The target was a bacterial TF-B3 domain-containing protein.

Target sequence: MTSKTYCDIPVTEENLWFMERYLNVFDFLELFPRDAVSKADGSPGIPIKLRTDLGFTIETDIDRSKMQLRNRSKLHGWTRFTTEHNLSVGDTIRIEKLSDREFTLRLIRQA

Starting minibinder: KVTKKDVSKLINLYNYILDLYKKTKGGKKKEKKFKKNFGPDWDKLLELYLKEDYKPDSEEFQKLYKKIKKELKKIFKEIEKEIKKQ

Predicted complex (target, then binder):
């Protein structure tokens, strides 16, 4: 099985506060194209698209120093996704690769 | 040898330290000084990691990782003590 085509990120009591605000991508960074990571001089990376299960798409790059998806838009960003889903402990976030620069992003509720 | 999991923990520590500065009196100044003093080494570590295709095998990377880990742990303990005094 090529686990590099998707990743599951559990929401825990320990990570909930941060997860509501940021998505750390370091553990599955190889899922994304390398040029999506911003450069040391501050230049943004080439954006990727994450199609959410809420009908909007997050288009952004990866912040090199923090290894997080960059929060560029409240209307079409990570915080909208977590807020509208009311992210909770026990949930799992799934990111699946569709192509080099397109992914799905969805929430899996605790069973 | 340094593993991907080791680097992941170090990145978590770095981000946690940034968050702790938000909870510290005068934290914005401390964060700015931290980034200025520590930023070049941190940027180099990440550059080496990305150049080595996410496999931190080089001696240069290993030495820099150890230096950064030691410094971040020291800074973390100092901030924790300061927060507890508040």
């Amino acid at each position: 099985m090529t686990s590099k085509t998707y990743c599951d990120i559990p929401v825990t009591e320990e990570n909930l506060w941060f997860m509501e605000r940021y998505l750390n991508v370091f553990d599955f960074l190889e899922l994304f194209p390398r040029d999506a990571v911003s450069k040391a001089d501050g230049s943004p990376g080439i954006p990727i698209k994450l199609r959410t299960d809420l009908g909007f798409t997050i288009e952004t790059d990866i912040d090199r120093s923090k290894m997080q998806l960059r929060n560029r838009s409240k209307l079409h960003g990570w915080t909208r996704f977590t807020t509208e889903h009311n992210l909770s402990v026990g949930d799992t976030i799934r990111i699946e690769k569709l192509s080099d620069r397109e992914f799905t992003l969805r929430l899996i509720r605790q069973a | 040898k340094v593993t991907k999991k080791d680097v992941s923990k170090l990145i978590n520590l770095y981000n946690y330290i940034l968050d702790l500065y938000k909870k510290t009196k005068g934290g914005k100044k401390k964060e700015k000084k931290f980034k200025k003093n520590f930023g070049p080494d941190w940027d180099k570590l990440l550059e080496l990691y990305l150049k080595e295709d996410y496999k931190p095998d080089s001696e240069e990377f290993q030495k820099l990782y150890k230096k950064i880990k030691k410094e971040l742990k020291k800074i973390f303990k100092e901030i924790e003590k300061e927060i507890k005094k508040q």

All structures and binding effects here were predicted by a model, and experiments might show otherwise.

The first round paired p.Ile11Pro with p.Leu18Phe in the binder's first helix. Ile11 had rested against the target's Phe26 and Met67, while Leu18 only grazed its Lys66. The result was a large predicted loss, and the variant could not be placed reliably on the target. Proline tends to disrupt helices, making it the likelier culprit, although the two substitutions were not separated.

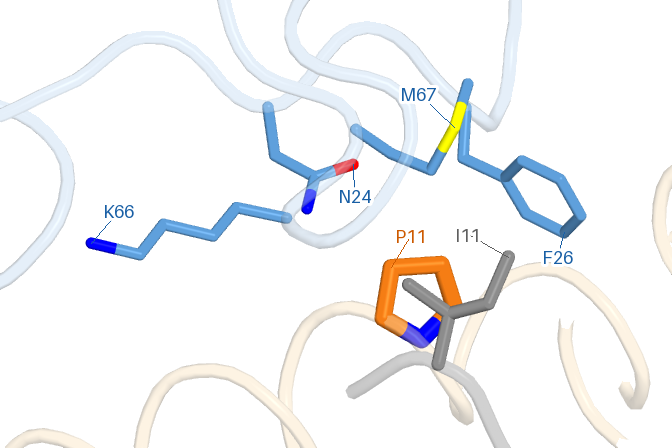
The p.Ile11Pro substitution near target Phe26 and Met67, with the old side chain in gray, the new one in orange and target residues in blue. Only one of the repeated predictions is pictured each time, with dashes for its possible hydrogen bonds; the discussion ignores those that don't recur across predictions.

Next came p.Lys4His and p.Leu18Ala, both in the first helix. Leu18 was peripheral, whereas Lys4 touched the target's Phe26 and Asp27, hydrogen-bonded to the Asp27 backbone and formed a salt bridge with its Glu30. The pair was predicted to be very damaging. No dependable binding arrangement emerged, possibly because a shorter, mostly neutral histidine could not stand in for lysine beside two acidic residues.

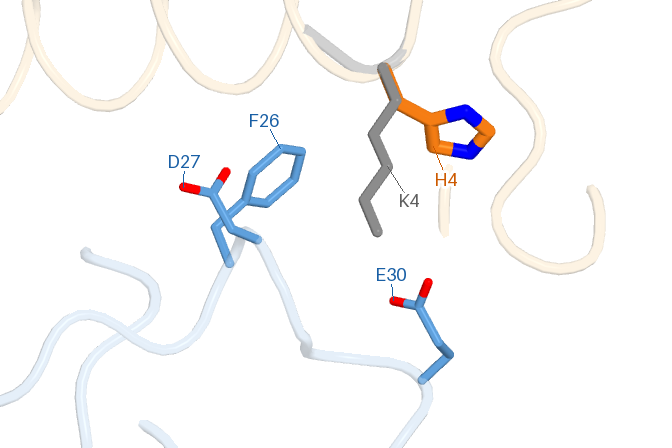
The p.Lys4His substitution laid onto the earlier design's pose, beside target Phe26, Asp27 and Glu30.

Round three combined p.Tyr14Met and p.Tyr54Val. Tyr14, in the first helix, brushed target Ser65, and the loop residue Tyr54 lay against target Leu29, Glu30 and Arg34. The modelled interface deteriorated. Methionine only skimmed target Ser65 and Lys66, and valine made no lasting contact, probably for lack of reach. New packing by the binder's Leu46 and Tyr49 did not make up the difference.

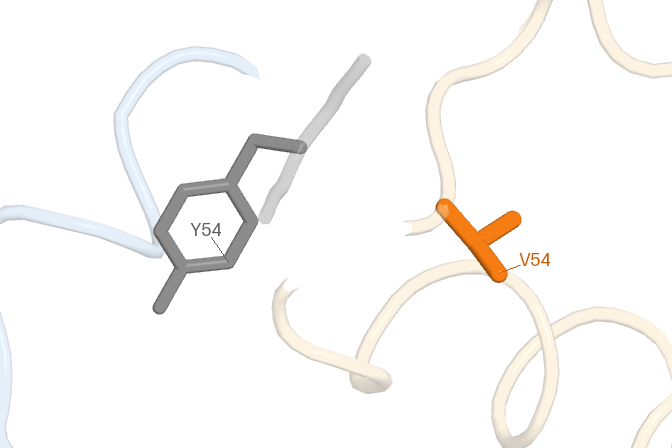
The p.Tyr54Val substitution, with the old binder laid onto the new pose and no target residue close enough to draw.

In round four, p.Tyr54Met changed the same loop contact, alongside p.Ser8Phe. Ser8, in the first helix, had touched target Phe26 and hydrogen-bonded to Asp27. These substitutions were predicted to be tolerated, with no advantage, so the starting design remained the current lead. Phe8 spread across target Asn24, Phe26 and Asp27, while Met54 still reached Leu29 and Arg34. Broader packing may have offset the lost hydrogen bond.

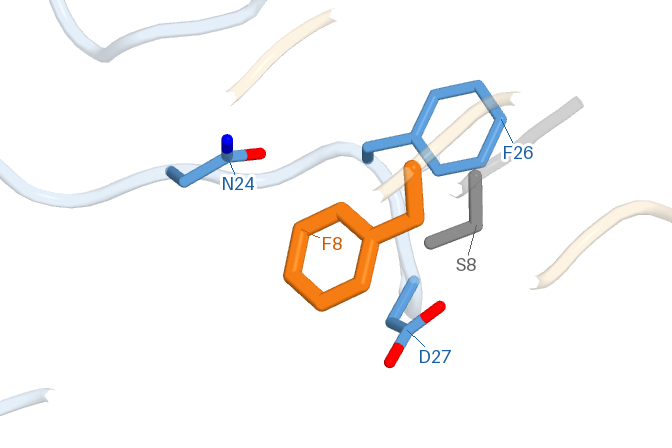
The p.Ser8Phe substitution beside target Asn24, Phe26 and Asp27.

Round five made one substitution, p.Lys51Thr, at a loop residue in glancing contact with target Arg34. Predicted binding was essentially unchanged, and the substitution was not kept. Threonine had no stable partner, suggesting that the lysine's contact had contributed little.

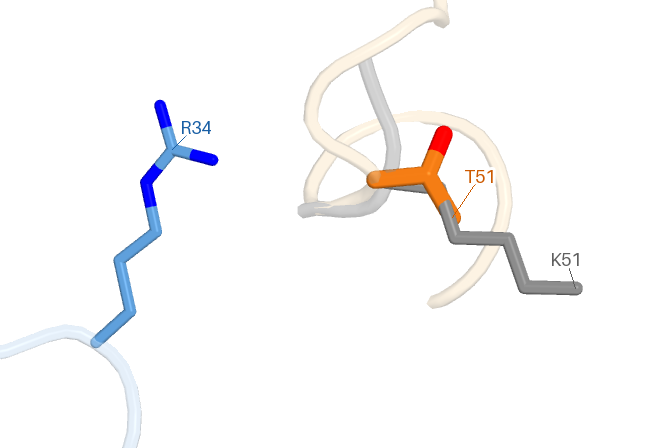
The p.Lys51Thr substitution near target Arg34.

Further along the loop, p.Asp53Glu lengthened a residue that formed a salt bridge with target Arg34. It was predicted to be harmless but did not displace the current lead. Glutamate kept the charge yet only grazed the arginine, so the bridge was probably dispensable, as exposed ion pairs often are.

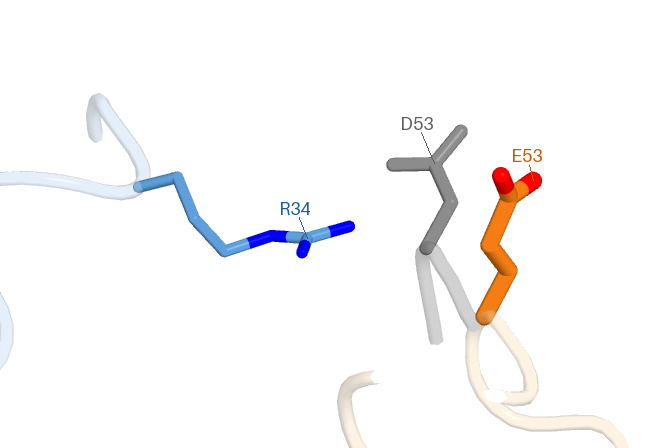
The p.Asp53Glu substitution near target Arg34.

Round seven altered the second helix with p.Leu46Phe and p.Glu47Arg. Leu46 had leaned on target Arg64 and Ser65, and Glu47 had just reached Arg64. The variant was predicted to bind more weakly. Phe46 met target Phe26 and Met67 instead, Arg47 stayed marginal, and hydrogen bonds from binder Ser8 to target Asp27 and from binder Leu50 to target Arg34 disappeared. The rigid ring may have shifted the fit, though a positive charge near Arg64 could also have hurt.

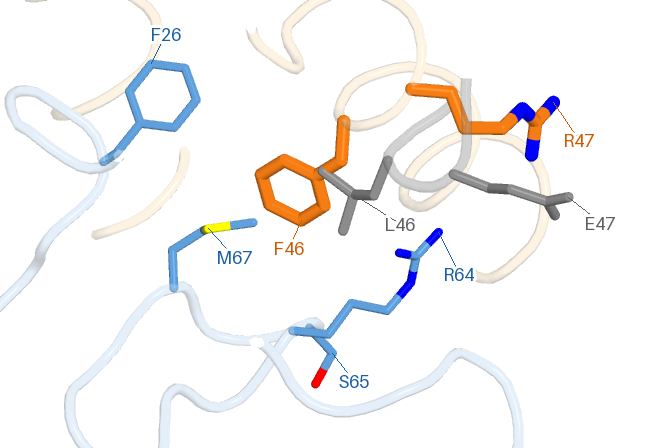
The p.Leu46Phe and p.Glu47Arg substitutions with target Phe26, Arg64, Ser65 and Met67.

Round eight tested p.Leu18Met alone, where leucine lightly touched target Lys66. This was predicted to be harmful. Methionine held no steady contact, and the binder's Lys22 and Lys23 now sat near the target's Lys66 and Arg21, respectively. Repulsion between these positive charges offered a plausible explanation.

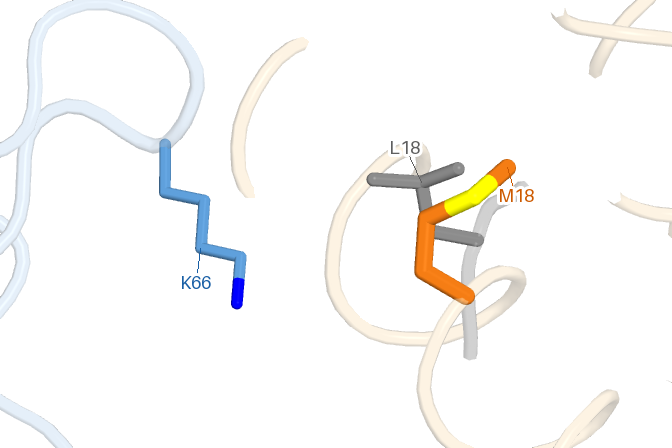
The p.Leu18Met substitution beside target Lys66.

Then p.Ile11Leu was paired with p.Leu50Ala. Ile11 sat against target Phe26 and Met67, while Leu50, in the second helix, hydrogen-bonded through its backbone to target Arg34. Predicted binding fell sharply, leaving no trustworthy pose to inspect. Alanine can make the same backbone bond, so lost bulk at position 50 or altered branching at position 11 seemed more likely causes.

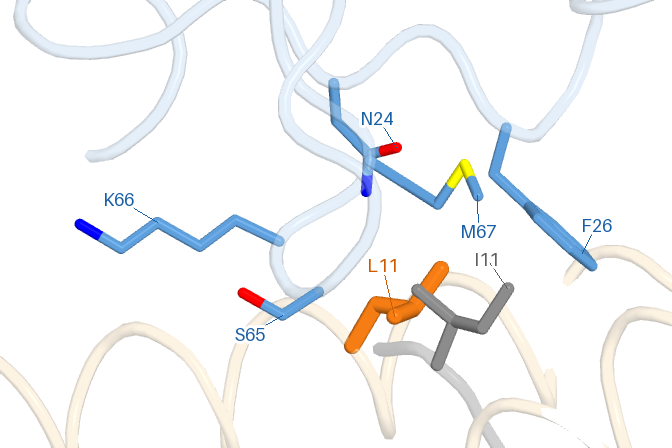
The p.Ile11Leu substitution among target Asn24, Phe26, Ser65, Lys66 and Met67.

Round ten introduced p.Asn12His in the first helix, replacing an asparagine that hydrogen-bonded to target Asn24. The modelled interface improved, and this variant became the current lead. Histidine packed against Asn24 in place of the hydrogen bond. Its flat ring may have covered that surface better while remaining polar enough for its surroundings.

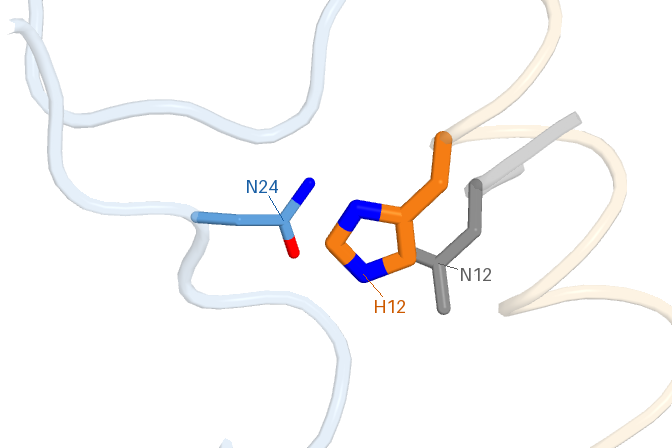
The p.Asn12His substitution beside target Asn24.

With His12 carried forward, round eleven combined p.Leu46Phe and p.Leu50Arg. Leu46 contacted target Arg64 and Ser65, and Leu50 now touched target Met67 besides bonding to Arg34. The combination was predicted to be highly damaging. Phe46 again moved to target Phe26 and Met67, while Arg50 only skimmed Arg34, Val37 and Met67 and lost the backbone bond. A positive side chain probably suited neither the hydrophobic methionine nor the neighbouring arginine, although Phe46 may have shared the blame.

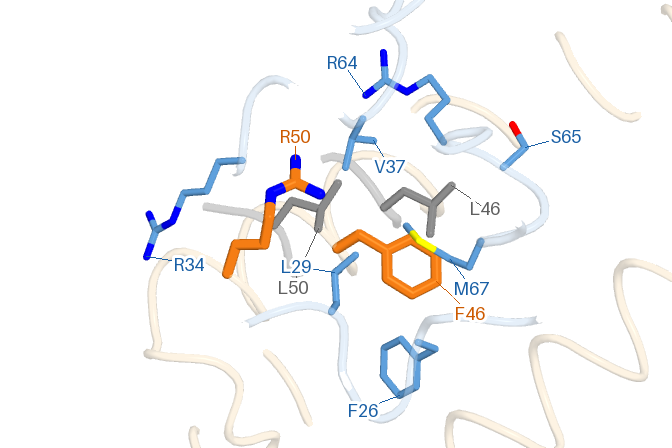
The p.Leu50Arg and p.Leu46Phe substitutions amid target residues including Phe26, Arg34, Val37 and Met67.

In round twelve, p.His12Phe replaced the ring lying against target Asn24. Predicted binding stayed about level, and histidine was retained. Phenylalanine settled against target Trp17 and Phe18 instead, and binder Lys22 gained a hydrogen bond to target Tyr22. The position apparently accommodated either ring, each with different partners.

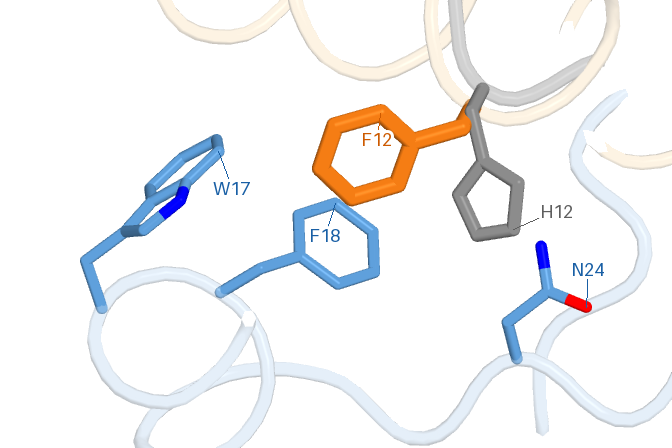
The p.His12Phe substitution with target Trp17, Phe18 and Asn24.

Round thirteen joined p.Lys4His to p.Leu50Glu. Lys4 had engaged target Phe26, Asp27 and Glu30, and Leu50 target Arg34 and Met67. A large predicted loss followed. His4 kept only the Phe26 contact, while Glu50 traded leucine's contacts for a salt bridge with target Arg64. That bridge seemingly could not repay what was surrendered at the two sites.

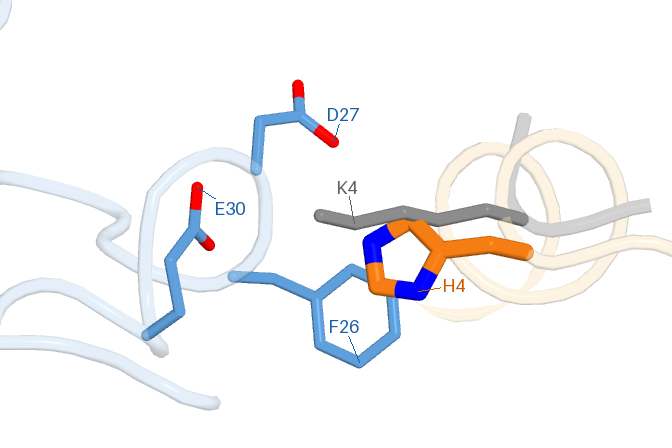
The p.Lys4His substitution beside target Phe26, Asp27 and Glu30.

Round fourteen brought p.Ile11Val and p.Lys51Gln. Ile11 was seated on target Phe26 and Met67, and Lys51 brushed target Arg34. The variant was predicted to bind more tightly and became the current lead, carrying both substitutions along with His12. Each new residue kept its predecessor's partners, while binder Lys4 came away from Phe26, so the contacts did not explain the gain. A more compact side chain at 11 or less positive charge near Arg34 might have helped.

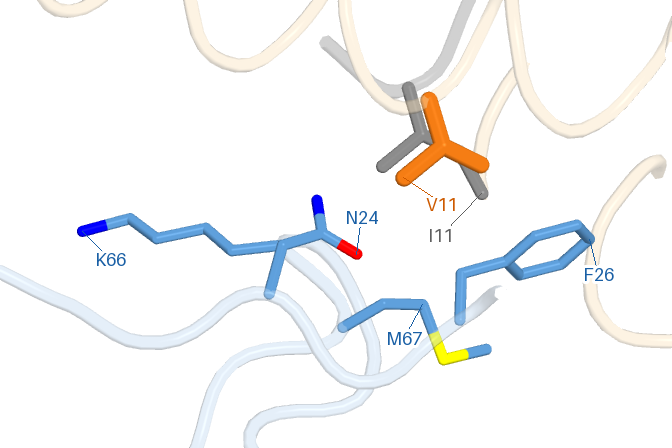
The p.Ile11Val substitution among target Asn24, Phe26, Lys66 and Met67.

The next pair was p.Asp19Met and p.Glu47Asn. Asp19, in the first helix, touched target Trp17 and Tyr22, hydrogen-bonded to that tyrosine and formed a salt bridge with target Arg21; Glu47 grazed target Arg64. The modelled interface deteriorated. Met19 packed broadly, adding target Phe18, but made neither polar bond. Asn47 hydrogen-bonded to Arg64, while binder Asp43 lost its salt bridge and backbone bond to that residue. The polar interactions given up probably outweighed the new contacts.

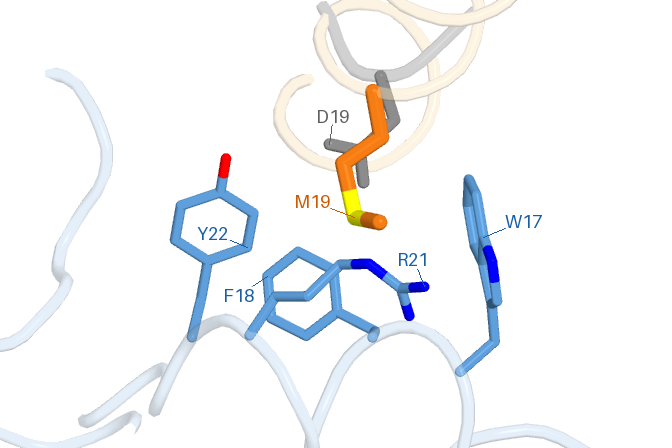
The p.Asp19Met substitution with target Trp17, Phe18, Arg21 and Tyr22.

Round sixteen repeated p.Asp19Met at that site and added p.Val7Phe, where a first-helix valine rested on target Phe26. This design was predicted to bind much more weakly. Phe7 still met Phe26, but Met19 reached only target Trp17 and Phe18, and binder Lys4 lost its hold on target Asp27. The larger ring may have pushed the helix outward, compounding the loss of aspartate's bonds.

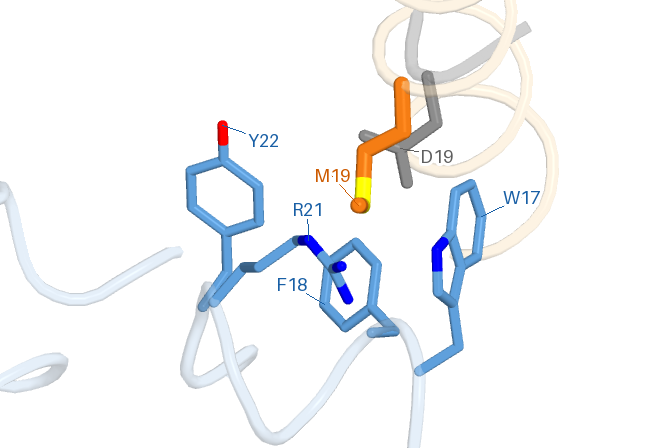
The p.Asp19Met substitution in this variant, near target Trp17, Phe18, Arg21 and Tyr22.

In round seventeen, p.Leu46Met accompanied p.Glu47Asn. In the current lead, Leu46 touched target Ser65 and Glu47 scarcely reached target Arg64. The pair was predicted to be tolerated but was not adopted. Met46 reached target Phe26 and Met67, and Asn47 again bonded to Arg64 as binder Asp43 let go. Flexible methionine may have fitted where phenylalanine had been awkward. The result also pointed to p.Asp19Met as the likelier problem in round fifteen.

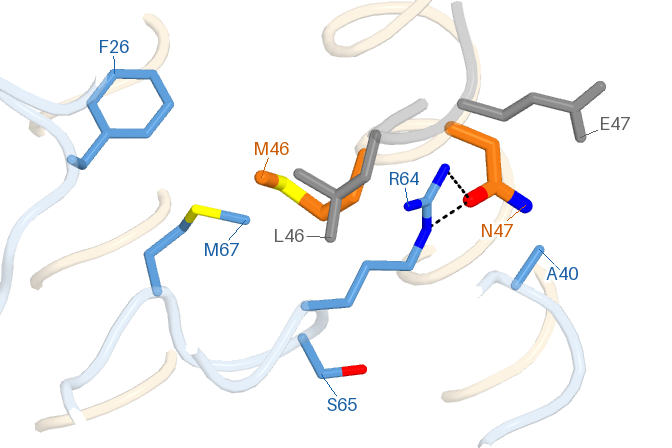
The p.Leu46Met and p.Glu47Asn substitutions with target Phe26, Ala40, Arg64, Ser65 and Met67.

Round eighteen combined p.Lys4Phe and p.Tyr16Ala in the first helix. Lys4 had bonded to target Asp27 and Glu30, and Tyr16 had leaned on target Trp17. The modelled interface deteriorated severely. Phe4 lay against target Phe26 and Asp27 without polar bonds, Ala16 had no lasting contact, and binder Asp19 lost its bridge to target Arg21. Both the missing charge and the missing ring plausibly contributed.

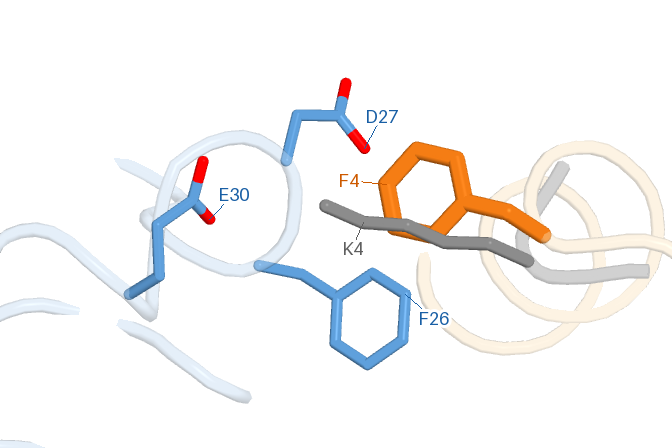
The p.Lys4Phe substitution beside target Phe26, Asp27 and Glu30.

Round nineteen paired p.Ser8Phe with p.Leu50Ser. Ser8 contacted target Phe26 and Asp27, while Leu50 lay against target Arg34 and Met67 and made its backbone bond to the arginine. The predicted loss was large, and the complex could not be modelled with confidence. Because Phe8 had been tolerated earlier, albeit in another background, suspicion fell mainly on shrinking leucine to a small polar serine.

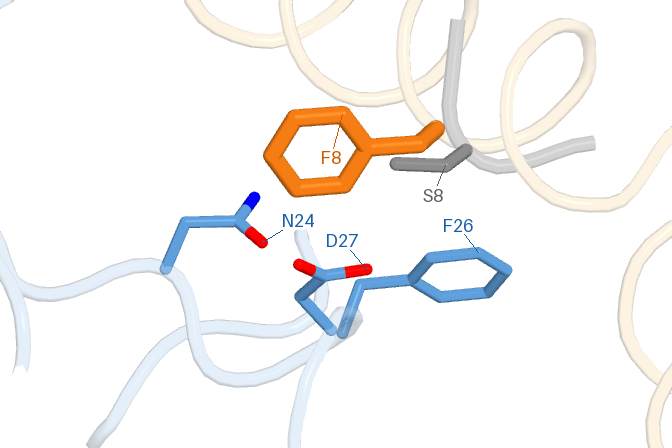
The p.Ser8Phe substitution near target Asn24, Phe26 and Asp27.

The best design was therefore the one from round fourteen, carrying p.Ile11Val, p.Asn12His and p.Lys51Gln. It showed a large predicted gain over the start, with a confidently modelled interface.

Final sequence: KVTKKDVSKLVHLYNYILDLYKKTKGGKKKEKKFKKNFGPDWDKLLELYLQEDYKPDSEEFQKLYKKIKKELKKIFKEIEKEIKKQ

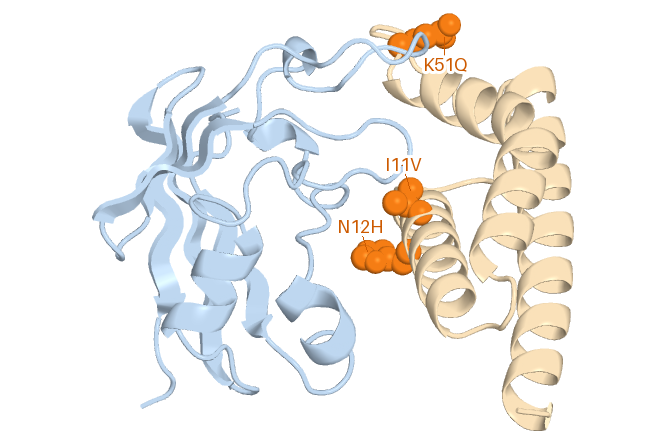
The final complex, with the target in pale blue, the binder in pale orange and side chains that differ from the start as orange spheres.

Overall, the predictions favored a binder that surrounded the target's Phe26 and Met67 with compact hydrophobic side chains at positions 7 and 11, supported by Ser8, Tyr49 and Leu50. Valine occupied position 11 in the best design, though its benefit was never separated from that of Gln51. Around this core, they favored complementary charges: binder Lys4 facing target Asp27 and Glu30, and binder Asp19 facing target Arg21 and Tyr22. A histidine or phenylalanine ring suited binder position 12, and the best design kept Tyr16 against target Trp17, and Asn15 and Leu18 against target Lys66.

Binder positions 51 and 53 appeared forgiving, as did methionine at 46 or 54. The predictions argued against proline in the first helix, phenylalanine at 7 or 46, and small side chains at 16 or 54, and every variant that replaced Lys4, Leu18, Asp19 or Leu50 was a predicted loss. Most of these warnings came from paired substitutions, so they applied more firmly to the combinations than to any single residue.